# Minibinder mutations against a CdiI immunity protein

The target is a bacterial CdiI immunity protein domain-containing protein.

Target sequence: MGLLYPTMRRELFEYLEWLSRAPSPSSEKDQEMVDHVVHFFFDDTGLADDPLRAVGAFLYDRQEAVAVARVVAEIDQILLRYGTERPNRFYLQAPEWAELTRLAGDTYRRLVTSDTALEES

Starting binder sequence: MSDYSILREKKIKLLISIINDESLSIEIREAGYKALIILLDIIETGDTSKIPEVYAVFDLYDEAKAKAKQ

None of these binders has been made or assayed, so all structures and effects on binding are computed predictions.

## R to Y at position 8

R8, in helix 1 of the starting binder, forms a salt bridge with target D44. With tyrosine in its place, predicted affinity increases, and this candidate becomes the parent, the design on which further mutations are made.

Y8 packs against target H39 and D44 and hydrogen bonds to both. The gain probably arises because tyrosine keeps a polar link to D44 while its ring adds a broad surface against the histidine.

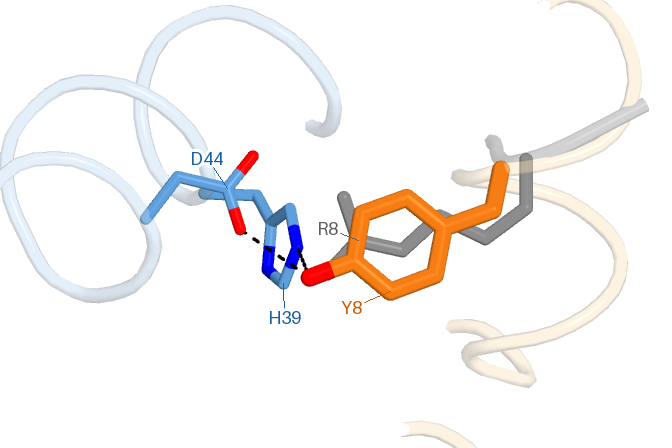
R to Y at position 8 beside target H39 and D44, with the old side chain in gray, the new one in orange and target residues in blue. These views use one predicted model apiece and draw its polar contacts as dashes; the text goes by what most predictions agree on, which may be fewer bonds.

## D to A at position 59

In helix 3, the parent's D59 rests against target Y5, P6 and T7 and hydrogen bonds to the backbone and side chain of T7. The alanine candidate underperforms in silico, so D59 stays.

A59 only grazes target L4 and P6, while binder Y55 picks up a contact with target Y5. A methyl group cannot accept hydrogen bonds, and losing those to T7 is the likely cost.

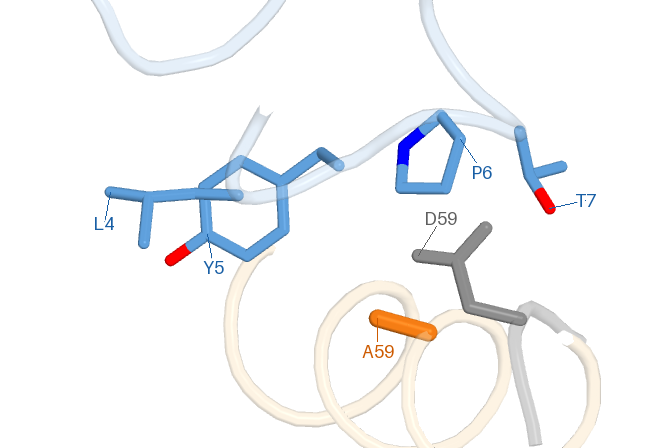
D to A at position 59, shown with target L4, Y5, P6 and T7.

## F to V at position 58

The neighboring binder residue, F58, lies against target T7. Predicted binding is weaker with valine, and the mutation is dropped.

V58 still touches T7, and binder P52 gains a contact with target M8, so no lost partner explains the result. The smaller side chain may simply cover T7 less fully than the ring does.

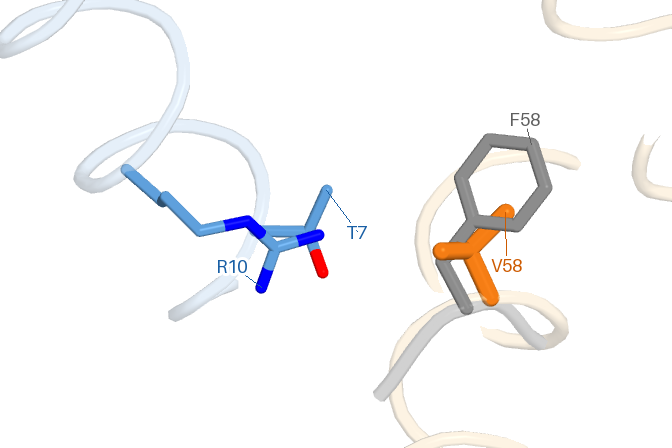
V in place of F at position 58, near target T7 and R10.

## Y to K at position 55

Binder Y55, in helix 3, packs against target M8 and E11, hydrogen bonds to E11 and makes a backbone hydrogen bond with target T7. Lysine here is strongly disfavored by the calculation, and the parent is unchanged.

The candidate has no reliable bound arrangement from which to read contacts. Although lysine could in principle pair with E11, a flexible, charged chain is probably a poor substitute for a ring beside the target's nonpolar M8.

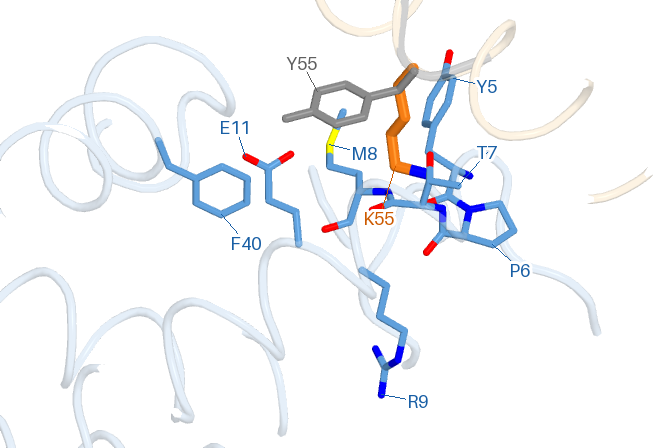
Y to K at position 55, laid onto the parent's pose among target residues including T7, M8, E11 and F40.

## D to F at position 59

This candidate puts a large nonpolar ring in place of the binder aspartate that hydrogen bonds to target T7 and touches Y5 and P6. Predicted affinity decreases sharply, and the parent keeps D59.

Where this binder would sit is uncertain. Like alanine, phenylalanine has no side-chain atoms to hydrogen bond with T7, and its bulk may also crowd the target backbone, which would account for the larger penalty.

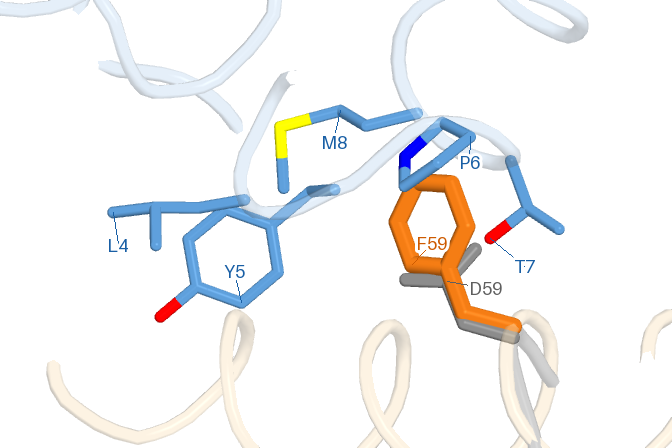
D to F at position 59, overlaid on the parent's pose with target L4 through M8.

## T to Y at position 48

T48 sits in a binder loop, where it touches target D43 and hydrogen bonds to its backbone. The mutation to tyrosine is predicted to destabilize the complex and is not carried forward.

Y48 lies against target H39 and D43, but the backbone hydrogen bond is gone. Threonine's hydroxyl, close to its own main chain, seems to have the reach this spot needs, and tyrosine's extra packing apparently does not compensate.

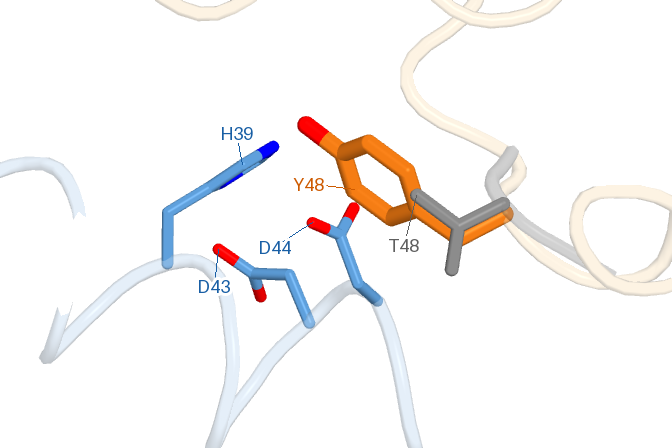
T to Y at position 48, with target H39, D43 and D44.

## K to E at position 11

K11 in binder helix 1 forms a salt bridge with the target's E11, which happens to share its number. With glutamate at this binder position, predicted binding is far weaker, so the lysine remains.

The calculation cannot place the candidate on the target with confidence. Reversing the charge most likely turns an attraction into a repulsion, on a target face already rich in acidic residues.

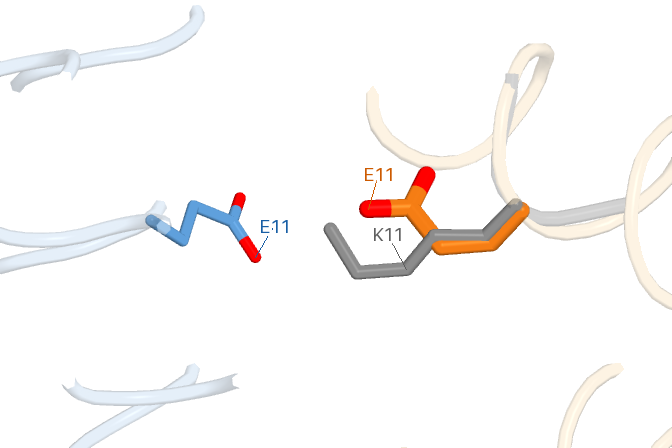
K to E at binder position 11, laid onto the parent's pose next to target E11.

## F to D at position 58

Here aspartate replaces the binder ring that rests on target T7. The candidate underperforms in silico by a wide margin and is set aside.

No dependable model of the complex emerges. Taken with valine, this suggests that position 58 needs nonpolar bulk: valine supplies some, whereas aspartate supplies little and carries a charge that is costly to shield from water.

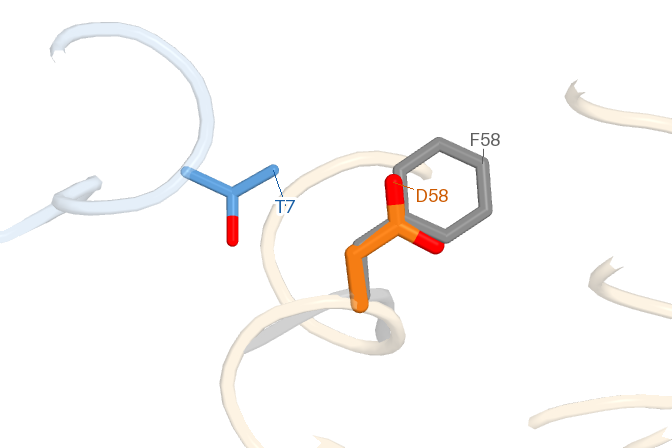
F to D at position 58, with target T7.

## Y to F at position 55

This mutation removes only the hydroxyl of binder Y55, the residue that contacts target T7 and M8 and hydrogen bonds to E11. Predicted affinity is essentially unchanged, and the parent retains tyrosine.

F55 packs against target T7, M8 and E11 and keeps the backbone hydrogen bond with T7, but loses the one to E11. Binder P52 also comes into contact with target M8. Set beside the lysine result, this points to the ring as the important part of Y55.

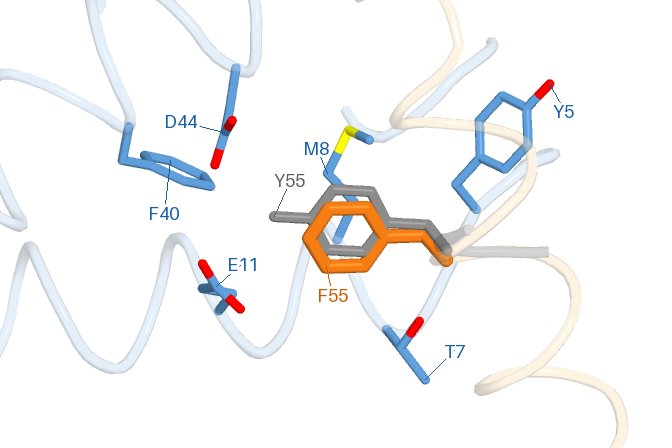
Y to F at position 55, among target residues including Y5, T7, M8 and E11.

## D to N at position 59

Asparagine is a neutral counterpart of binder D59, which sits against target Y5 and P6 and hydrogen bonds to T7. The calculation disfavors the swap, leaving aspartate in place.

N59 still hydrogen bonds to the backbone and side chain of T7 and touches P6. It adds a hydrogen bond to the backbone of target L4 but no longer packs against Y5. These contacts alone do not clearly explain the result. One possibility, consistent with alanine and phenylalanine too, is that the charge matters: T7 lies near the start of a target helix, where exposed backbone NH groups suit a carboxylate.

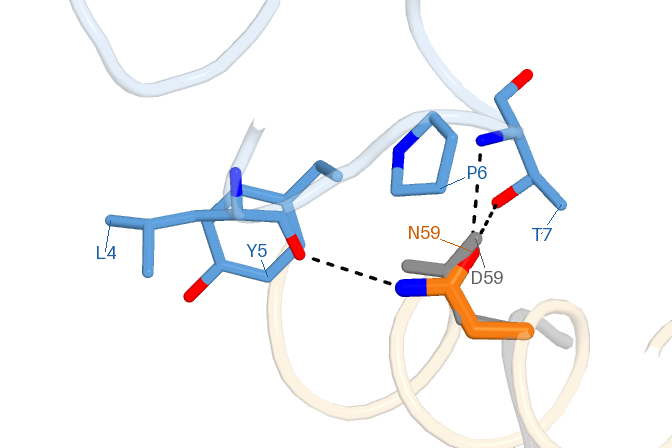
D to N at position 59, alongside target L4, Y5, P6 and T7.

## P to L at position 52

P52, in binder helix 3, touches target Y5. Leucine at this position is predicted to stabilize the complex, and it joins Y8 in the new parent.

L52 keeps the contact with Y5 and also reaches target M8. Its longer side chain probably buries more of the nonpolar surface these target residues present.

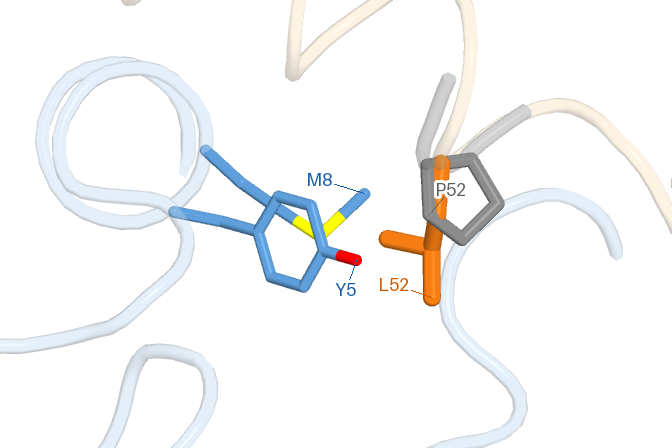
P to L at position 52, with target Y5 and M8.

## Y to W at position 4

Y4, early in binder helix 1, lies against target H39. Predicted affinity increases greatly with tryptophan, so the parent now carries W4, Y8 and L52.

W4 stays against H39 and extends to target D43. The larger indole ring plausibly covers more of this helix face, where those residues lie about a turn apart.

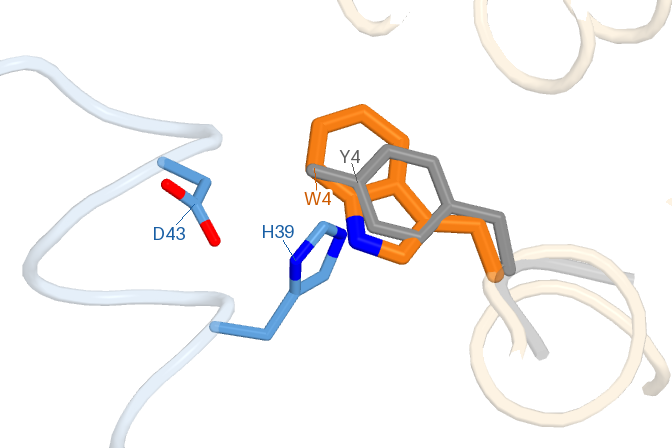
Y to W at position 4, next to target H39 and D43.

## Y to M at position 8

The parent's Y8 packs against target H39 and D44 and hydrogen bonds to each. Methionine makes predicted binding much weaker, and Y8 is kept.

The modelled placement is too uncertain to assign new contacts. Both arginine and tyrosine offer D44 a hydrogen bond donor and methionine does not, so nonpolar bulk alone appears insufficient here.

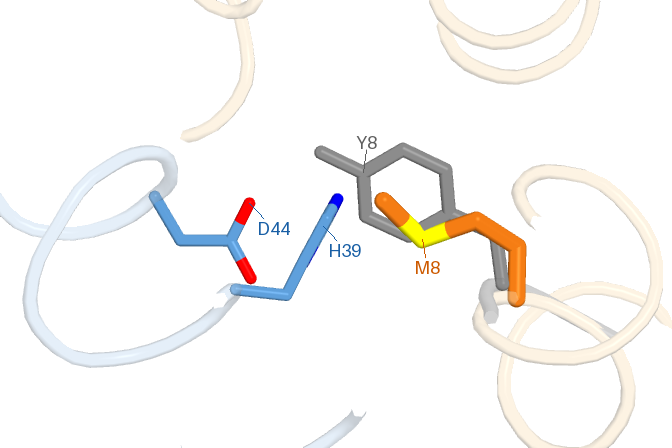
Y to M at binder position 8, with target H39 and D44.

## I to L at position 28

I28 belongs to binder helix 2 and has no consistent contact with the target. The leucine candidate performs about the same as the parent in silico and is not adopted.

L28 likewise finds no lasting partner on the target. Exchanging similar nonpolar residues outside the interface presumably leaves the binding face undisturbed.

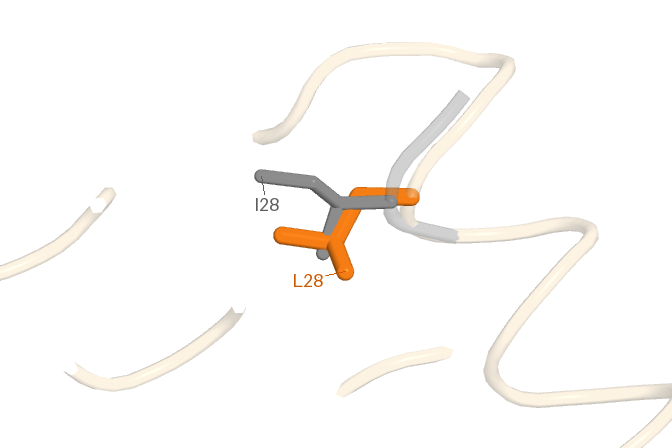
I to L at position 28, with no target residue close enough to draw.

## I to V at position 6

In binder helix 1, I6 only brushes target H36. Shortening it to valine leaves predicted binding about level, and isoleucine stays.

V6 makes the same glancing contact, which suggests that neither side chain contributes much to the interface.

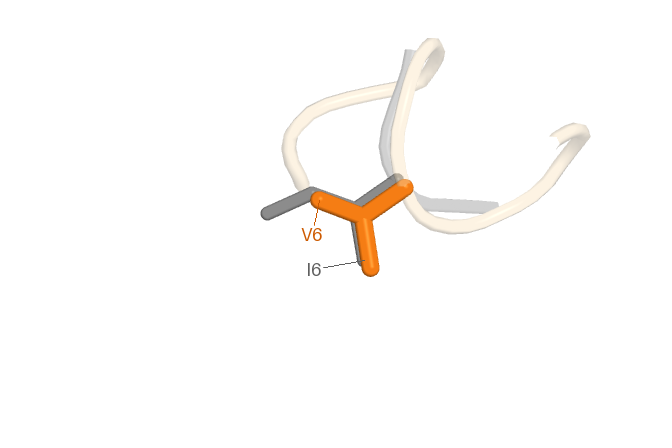
I to V at position 6, with no target residue near enough to appear.

## K to A at position 69

K69, at the far end of binder helix 3, does not steadily engage the target. The calculation is indifferent to alanine here, so the parent stands.

A69 has no persistent target contact either. Unlike binder K11, this lysine has no salt bridge with the target to lose, which probably explains why its charge is dispensable.

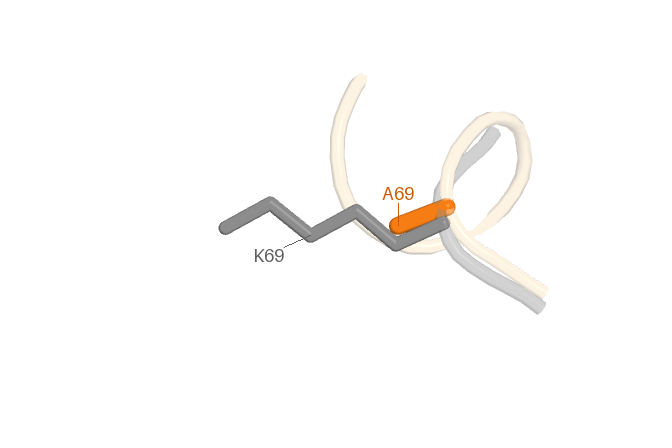
K to A at position 69, with no target residue within drawing range.

## R to Y at position 8, P to L at position 52 and Y to W at position 4 together

The best design overall carries these three mutations. It far outperforms the starting binder in silico, and its interface is predicted with confidence.

Final binder sequence: MSDWSILYEKKIKLLISIINDESLSIEIREAGYKALIILLDIIETGDTSKILEVYAVFDLYDEAKAKAKQ

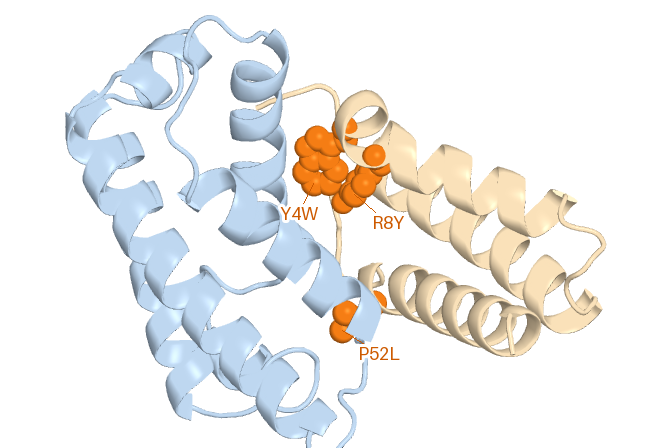
The whole final complex, with the target in pale blue, the binder in pale orange and the mutated side chains W4, Y8 and L52 as orange spheres.

## What the predictions favor against this target

Along the target helix bearing H39, D43 and D44, the predictions favor large aromatic side chains from binder helix 1: tryptophan at position 4 for coverage, and tyrosine at position 8 for packing combined with hydrogen bonding. In the binder loop, threonine at position 48 is preferred to tyrosine, apparently for its hydrogen bond to the D43 backbone.

Around target Y5, T7 and M8, they favor substantial nonpolar side chains from helix 3: leucine at position 52, tyrosine or phenylalanine at 55, and phenylalanine at 58. Charged anchors go with this packing, with binder D59 meeting target T7 and binder K11 pairing with target E11.

The final model also places binder S2 against target D35, L7 against D35, H36 and H39, I51 against D44, and D62 against T7 and R10. These positions are not varied, so their preferences are unknown. The mutations tried at binder positions 6, 28 and 69 make little predicted difference.

The calculations argue most strongly against methionine at binder position 8, a negative charge at 11 or 58, lysine in place of the ring at 55, and a bulky ring at 59. They also disfavor shrinking F58 to valine or neutralizing D59, even with a residue as similar as asparagine.